# Mutating a nanobody against NrdH-redoxin

The starting design is a nanobody set against bacterial NrdH-redoxin. Its CDR2 loop lies across target strands and a neighbouring helix, while CDR3 reaches from that helix to a proline-containing strand. Structures and binding outcomes here are all predictions, with no affinity measurements behind them.

Target sequence: MSPPQNVKKPLLSAGNWANQPPAHRVTLLTKDGCHLCEDARAVVTAACRDTGSEFTEVDITTDSALLRDYANYIPVVFVDGAPWDQLRIDEQRLRNMLG

Starting nanobody: QVQLQESGGGLVQAGGSLRLSCAGSGRSLSRYTLAWFRQAPGKEREFVSSIMYGIDLPVYRDSVKGRFTIARDNAANAVYLQMNSLKPEDTAVYYCAAFEFRDMSAYWGQGTQVTVSS

Predicted starting complex, target first:
Amino acid sequence: MSPPQNVKKPLLSAGNWANQPPAHRVTLLTKDGCHLCEDARAVVTAACRDTGSEFTEVDITTDSALLRDYANYIPVVFVDGAPWDQLRIDEQRLRNMLG
Amino acid sequence: QVQLQESGGGLVQAGGSLRLSCAGSGRSLSRYTLAWFRQAPGKEREFVSSIMYGIDLPVYRDSVKGRFTIARDNAANAVYLQMNSLKPEDTAVYYCAAFEFRDMSAYWGQGTQVTVSS
């Protein structure tokens, strides 16, 4: 069964990859002085620690293109390289995705 | 909206190589996170690799790390998956995807079959 072609879908409905390898890779885009980013970091750190997932943080101020493109959307969470959520990150929902 | 078309699949012996291509049309792929997923018969679709918009650090599922390489080519409006040291467990339909983080949407291609014989 092929997936629907060229159809816009919410990312969270794009398929079930939660039953994949034992660990996921979470990337969090942030900058200094971002209070939502501090909250997101705490959530992502705890969820990754408890589920055995890898966690990488990217400071968008290190690249002018990253800053231009992401500054209004941070914090942005990617799971396995795909954009997953942004701004206010729900810990239980993230744990369900990673666990 | 963007349309995606995969190519480059086929039948290959274990230990062999294939290069998958995914061509974008309708819009530039340069502002999307690009990814490869695969699905074997009777299994759930699984993540293979991605390259995030604006971040030139590819991500790989553990079982393909070191064997597969994803590459974005904005000039060709394409993304590639170089698959080396192929194993029978790599047999699947491979799907290209483009993700827009601003509205959390995804676009999928039709898939290309990869079959690795022992």

Numbering is sequential along each chain, without an antibody scheme. Binder Tyr53 hydrogen-bonds to target Asp69 and Tyr70, binder Met52 rests on target Thr27, Phe78 and Gly81, and binder Phe101 sits against target Tyr70, Tyr73 and Pro83.

Every mutation is in the binder. Each mutant is built from and compared with the best design so far, and its mutations are dropped unless it comes out ahead.

## p.Ile55Leu + p.Phe101Trp + p.Tyr107Thr

What follows from reshaping CDR2 position 55, enlarging the ring at 101 and shrinking 107?

Result: Predicted affinity falls, and the complex cannot be modelled reliably. Ile55 touched target Leu29, while Tyr107 had no stable partner. Tryptophan may crowd the site of Phe101, but no mutation is isolated.

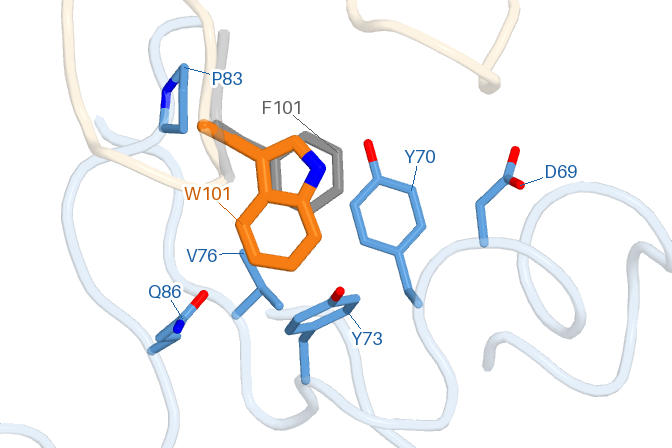
Position 101 with p.Phe101Trp near target Tyr70, Tyr73 and Pro83 (old side chain gray, new orange, target blue). Here and below, any dashes link polar atoms that lie close in one sampled model; the text goes by what most predictions agree on, which may be fewer bonds.

## p.Thr33Ser + p.Tyr53His

How do smaller side chains fare in CDR1 and CDR2?

Result: The mutant comes out ahead in the prediction, and both mutations carry forward. His53 preserves tyrosine's packing and hydrogen bonds with target Asp69 and Tyr70. Ser33 gives up target Pro83 and only grazes Phe78 and Gly81. These contacts do not explain the gain.

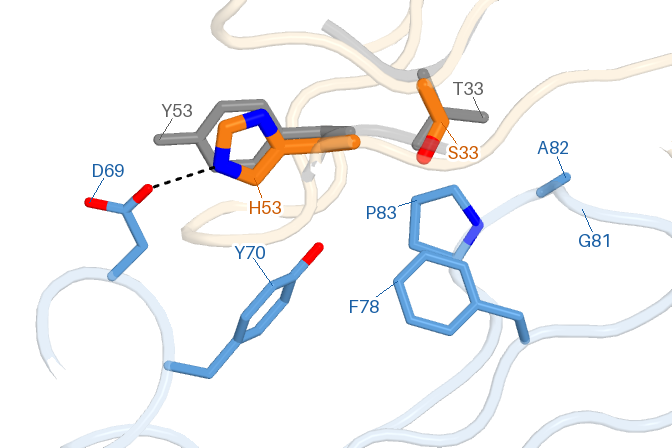
The p.Tyr53His and p.Thr33Ser sites with target Asp69, Tyr70, Gly81 and Pro83.

## p.Met104Trp

Does a large ring suit CDR3 position 104?

Result: Predicted affinity falls. Met104 lay along target Pro83, Trp84, Asp85 and Gln86; tryptophan misses Gln86, although binder Arg61 gains target Pro21. A flexible chain may follow this strand better than a rigid ring.

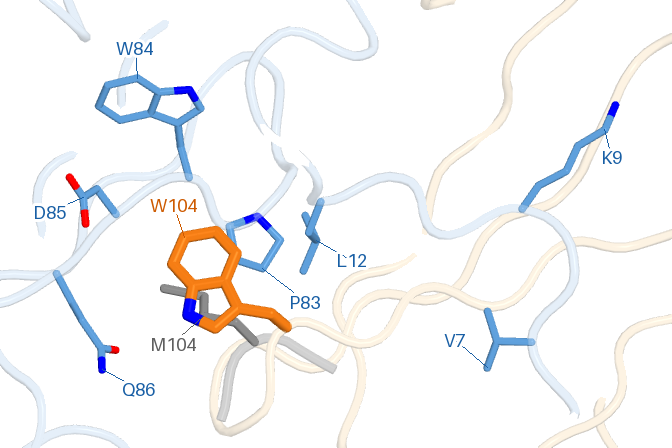
A view of p.Met104Trp beside target Pro83 through Gln86.

## p.Ser105Asp

What does a negative charge do at CDR3 position 105?

Result: It comes out behind in the prediction. Serine had no lasting contact; aspartate touches target Lys8 without forming a salt bridge, perhaps too little reward for shedding water around a charge.

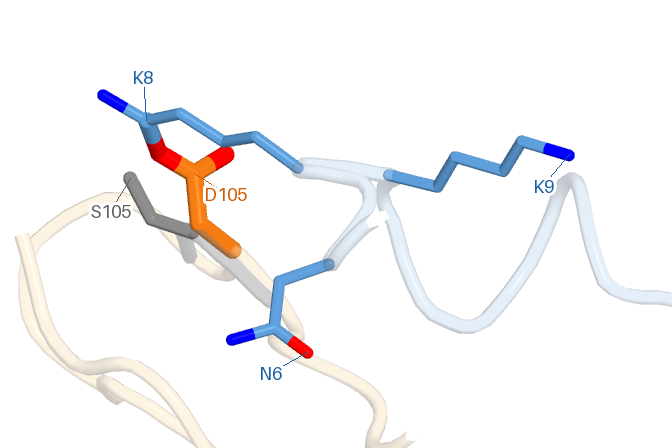
The p.Ser105Asp site near target Lys8 and Lys9.

## p.Met104Trp + p.Ser105Val

What if tryptophan at 104 has a branched, nonpolar neighbour?

Result: Predicted affinity falls steeply, leaving no dependable binding geometry. Methionine's fit along the target strand is given up again. The drop exceeds that for tryptophan alone, suggesting valine adds a cost in this setting.

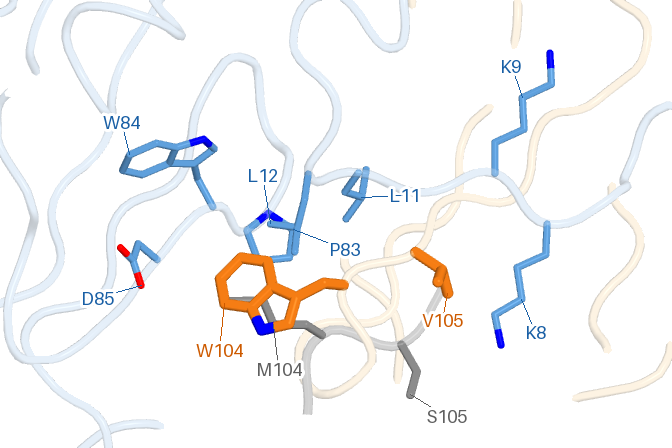
Both p.Met104Trp and p.Ser105Val, with target Lys8, Pro83 and Trp84.

## p.Phe101Leu

Can an aliphatic side chain replace this CDR3 ring?

Result: The mutant comes out far behind in the prediction, with its placement uncertain. Phenylalanine packed against target Tyr70, Tyr73 and Pro83. Such ring-rich surroundings probably favor a flat aromatic face, which leucine lacks.

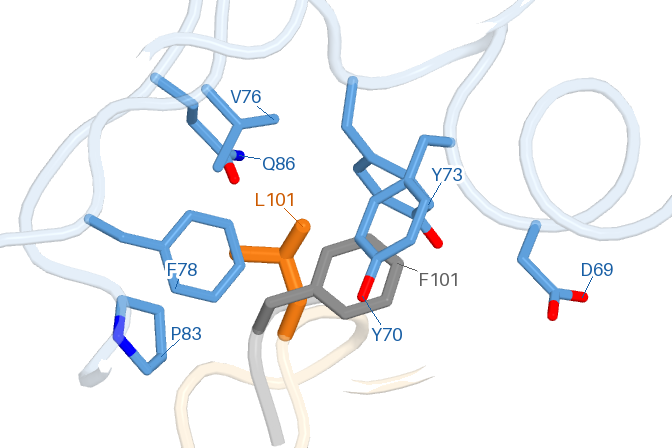
A view of p.Phe101Leu among target Tyr70, Tyr73 and Pro83.

## p.Gly54Leu

What happens when a CDR2 glycine acquires a side chain?

Result: Predicted affinity rises, and Leu54 is kept. Glycine merely brushed target Leu66; leucine packs against Ala65, Leu66 and Asp69, plausibly covering exposed helix surface. Binder Ser33 and His53 gain hydrogen bonds to target Gly81 and Tyr70 respectively, and binder Lys65 no longer lies near the like-charged target Arg25.

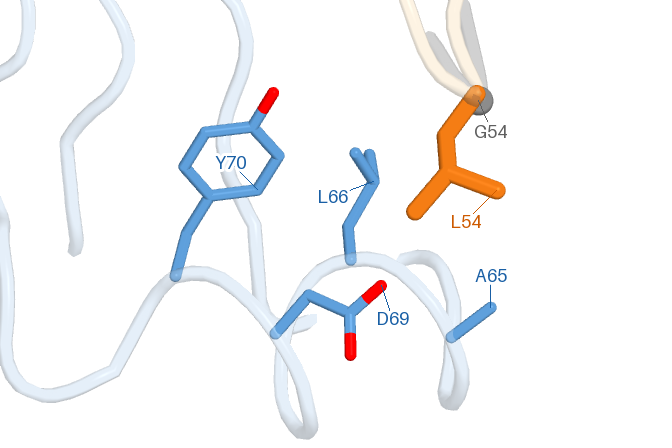
The p.Gly54Leu site beside target Ala65, Leu66 and Asp69.

## p.Ser33Gly + p.Phe101Asn

How does the binder respond to glycine at 33 and an amide at 101?

Result: Predicted affinity falls sharply, and no trustworthy pose emerges. Glycine lacks the hydroxyl that bonded to target Gly81, and asparagine cannot supply phenylalanine's aromatic packing. Either loss could matter.

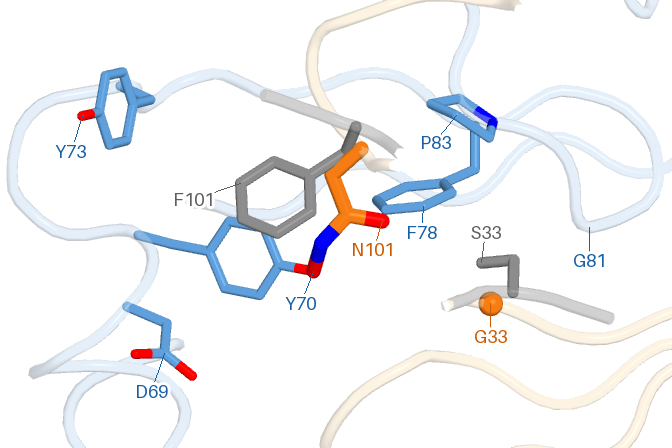
Both p.Phe101Asn and p.Ser33Gly, with target Tyr70, Tyr73 and Gly81.

## p.Arg102Lys + p.Met104Lys + p.Ser105Ile

How does CDR3 fare with lysines and an isoleucine?

Result: It comes out far behind in the prediction. Lys102 keeps target Tyr73 but loses arginine's salt bridge to Asp69. Lys104 trades methionine's packing for a salt bridge to target Asp85, and Ile105 firms up contact with target Lys8. Binder Ser33 loses its hydrogen bond. The new charge pair seemingly cannot repay these losses.

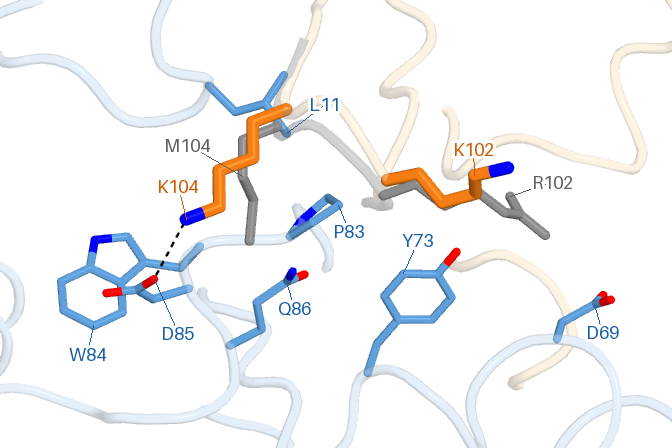
The p.Met104Lys and p.Arg102Lys sites with target Asp69, Tyr73 and Asp85.

## p.Ser50Asn + p.Phe101Leu

What does leucine at 101 do alongside an amide in CDR2?

Result: Predicted affinity falls. Asn50 bonds to the backbone of target Gly81 instead of Asp80. Leu101 retains phenylalanine's partners and adds a backbone hydrogen bond to target Gln86. However, binder Ser33 loses its bond to Gly81 and binder Arg102 its salt bridge, which may contribute.

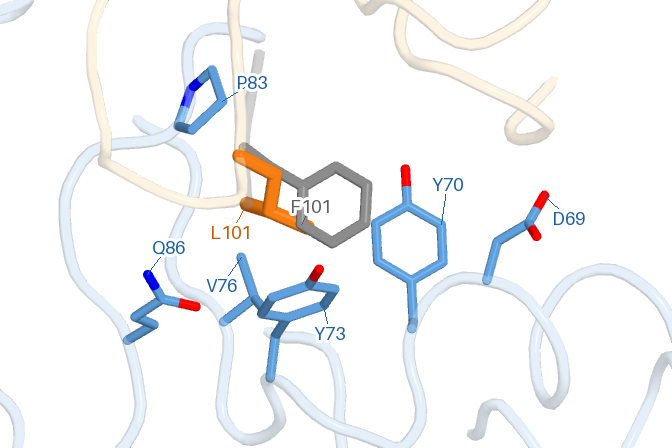
A view of p.Phe101Leu near target Tyr70, Tyr73, Pro83 and Gln86.

## p.Ile55Met + p.Arg102Leu + p.Ala106Leu

What comes of these hydrophobic replacements across CDR2 and CDR3?

Result: Predicted affinity falls a long way, and the binder shifts. Met55 adds target Phe78 to Leu29 and Leu66, Leu106 reaches target Trp17, and Leu102 loses the Asp69 salt bridge. Binder Met104 leaves target Pro83 through Asp85, so the new contacts may cost the established fit.

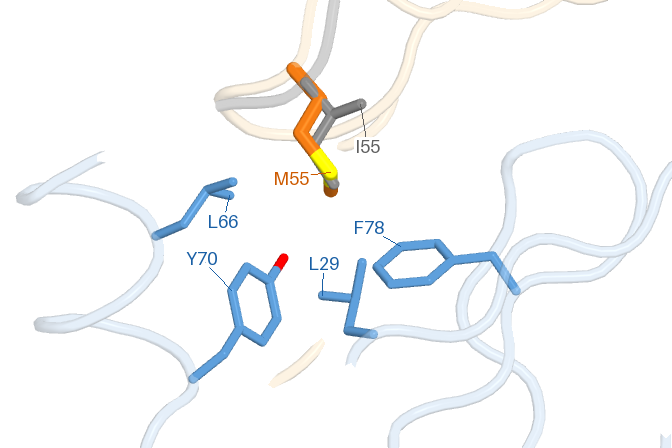
The p.Ile55Met site with target Leu29, Leu66 and Phe78.

## p.Ile55Leu + p.Leu57Ile + p.Phe99Met

What if hydrophobic residues in CDR2 and CDR3 change shape?

Result: The mutant comes out ahead in the prediction and becomes the best design so far. Leu55 keeps target Leu66 and exchanges Leu29 for Val58, while Ile57 leaves target Arg25. Met99 adds target Leu11 to Ala82 and Pro83. Binder Arg102 and Ala106 gain backbone hydrogen bonds to target Gln86 and Lys9 respectively, though binder His53 loses its bond to Asp69. CDR3 may sit better, but no single mutation can be credited.

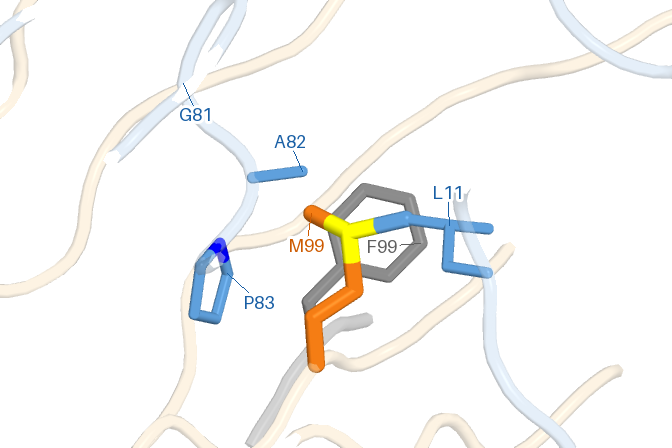
A view of p.Phe99Met beside target Leu11, Ala82 and Pro83.

## p.Arg102Thr

Can a short, neutral residue serve at 102?

Result: It comes out behind in the prediction. Threonine retains both the packing on target Tyr73 and the backbone bond to Gln86, so those contacts leave the decline unexplained. Losing positive charge near target Asp69 is one possibility.

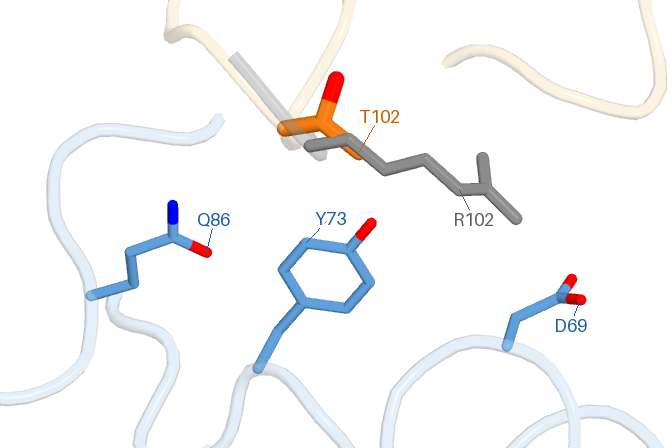
The p.Arg102Thr site with target Asp69, Tyr73 and Gln86.

## p.Ser33Ala + p.Ser50Asp + p.Phe101His

What follows from replacing these serines and making the ring at 101 polar?

Result: Predicted affinity falls heavily, with no reliable docking arrangement. The serines bonded to the backbone of target Gly81 and Asp80. Alanine has no hydroxyl, aspartate may repel Asp80, and histidine is less hydrophobic than phenylalanine; their effects cannot be separated.

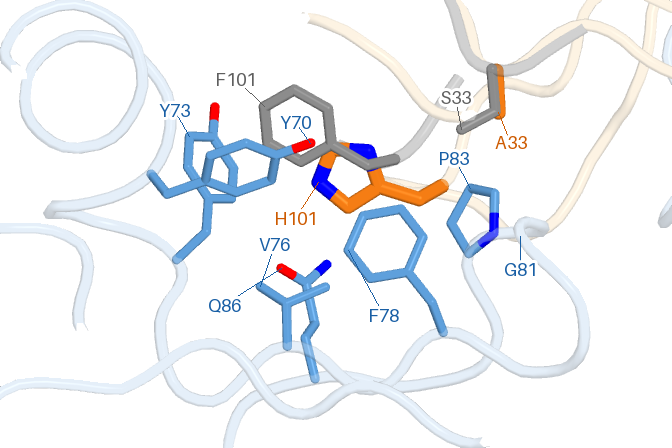
Both p.Phe101His and p.Ser33Ala, laid onto the earlier design's pose, near target Tyr70, Tyr73 and Gly81.

## p.Ser33Leu + p.Val59Pro + p.Phe101Met

How do nonpolar replacements fare in each of the CDRs?

Result: The mutant comes out far behind in the prediction, its position unresolved. Leu33 cannot replace serine's bond to target Gly81, proline may distort the backbone where Val59 met target Asp80, and Met101 lacks a ring. Any could contribute.

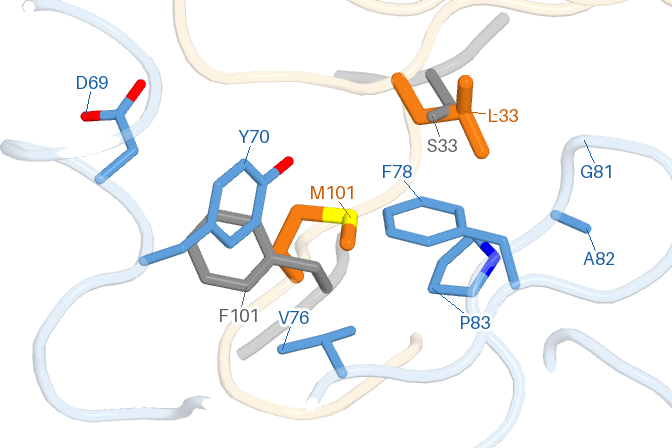
The p.Phe101Met and p.Ser33Leu sites with target Tyr70, Gly81 and Pro83.

## p.Leu54Val + p.Phe101Leu

What happens when both of these hydrophobic side chains shrink?

Result: Predicted affinity falls sharply. Val54 keeps target Ala65 and Leu66, and Leu101 keeps target Tyr70 and Tyr73. Both lose target Asp69, and Leu101 also loses Pro83, suggesting insufficient reach.

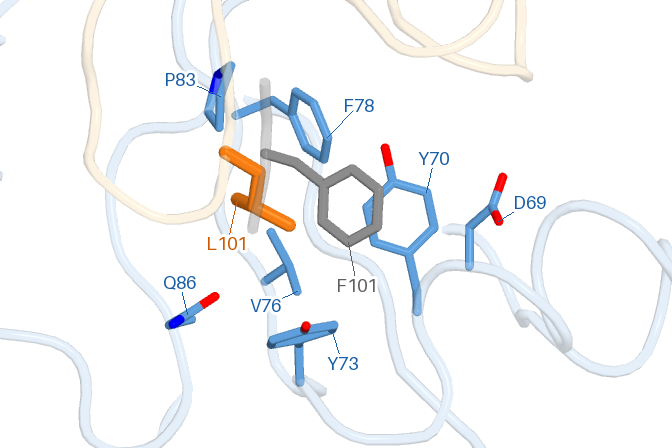
A view of p.Phe101Leu with target Asp69, Tyr70, Tyr73 and Pro83.

## p.Leu54Ile + p.Glu100Leu

How does different branching at 54 combine with removing a CDR3 charge?

Result: The pair comes out far behind in the prediction. Ile54 keeps leucine's helix partners, while Leu100 loses glutamate's faint touch on target Pro83. Binder Phe101, Arg102 and Met104 lose contacts with target Asp69, Gln86 and Asp85 respectively. CDR3 seems disturbed, though either mutation could be responsible.

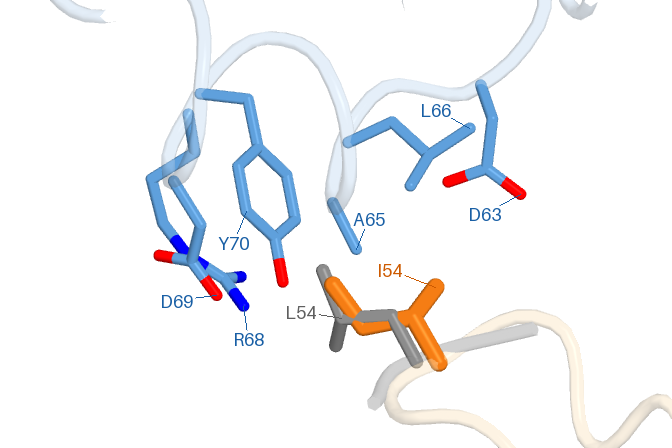
The p.Leu54Ile site beside target Ala65, Leu66 and Asp69.

## p.Arg102Met

Does a long, uncharged chain suit position 102?

Result: Predicted affinity falls greatly. Methionine preserves the contacts with target Tyr73 and Gln86, while binder Phe101 loses target Asp69 and binder Trp108 gains a backbone bond to target Asn6. These changes hardly explain so large a drop. As with threonine, the missing charge may matter.

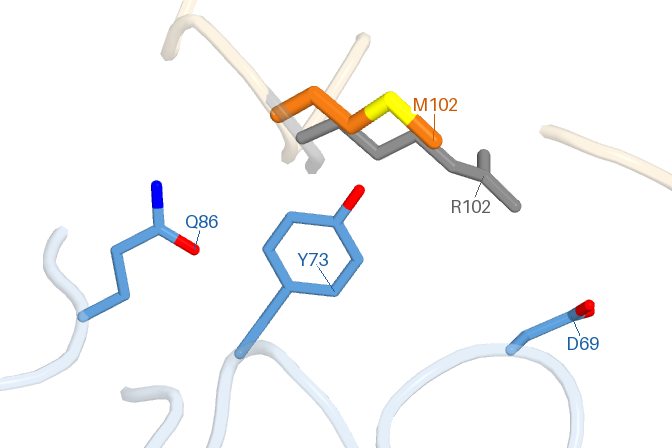
A view of p.Arg102Met near target Asp69, Tyr73 and Gln86.

## The final design

The overall best carries p.Thr33Ser + p.Tyr53His + p.Gly54Leu + p.Ile55Leu + p.Leu57Ile + p.Phe99Met. It comes out far ahead of the start in the prediction, with a confidently modelled interface.

Final nanobody: QVQLQESGGGLVQAGGSLRLSCAGSGRSLSRYSLAWFRQAPGKEREFVSSIMHLLDIPVYRDSVKGRFTIARDNAANAVYLQMNSLKPEDTAVYYCAAMEFRDMSAYWGQGTQVTVSS

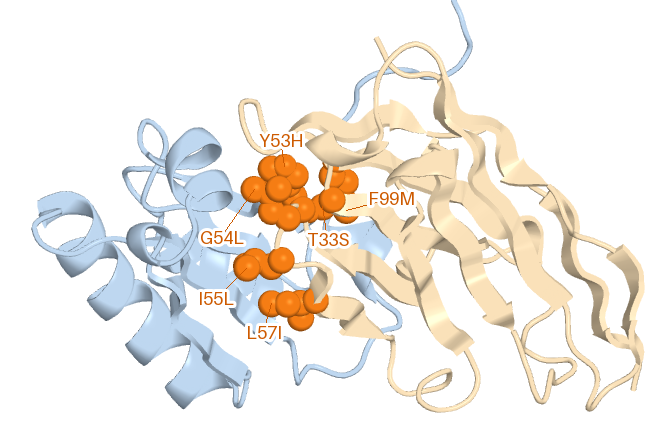
The whole final complex, with the target pale blue, the binder pale orange and side chains differing from the start as orange spheres.

## What this target wants

The predictions favor leucine at binder position 54, covering the target helix at Ala65, Leu66 and Asp69. In CDR3 they favor phenylalanine at 101 among target Tyr70, Tyr73 and Pro83, arginine at 102 beside target Tyr73, and flexible methionine at 104 along target Pro83 through Gln86.

Support is less direct for small hydroxyl side chains at binder 33 and 50, bonding to the target backbone, and for His53, Leu55 and Met99, since none was changed alone.

The predictions discourage replacing Phe101 or Arg102, putting tryptophan at 104 or aspartate at 105, and gaining new contacts at the expense of CDR3's existing fit.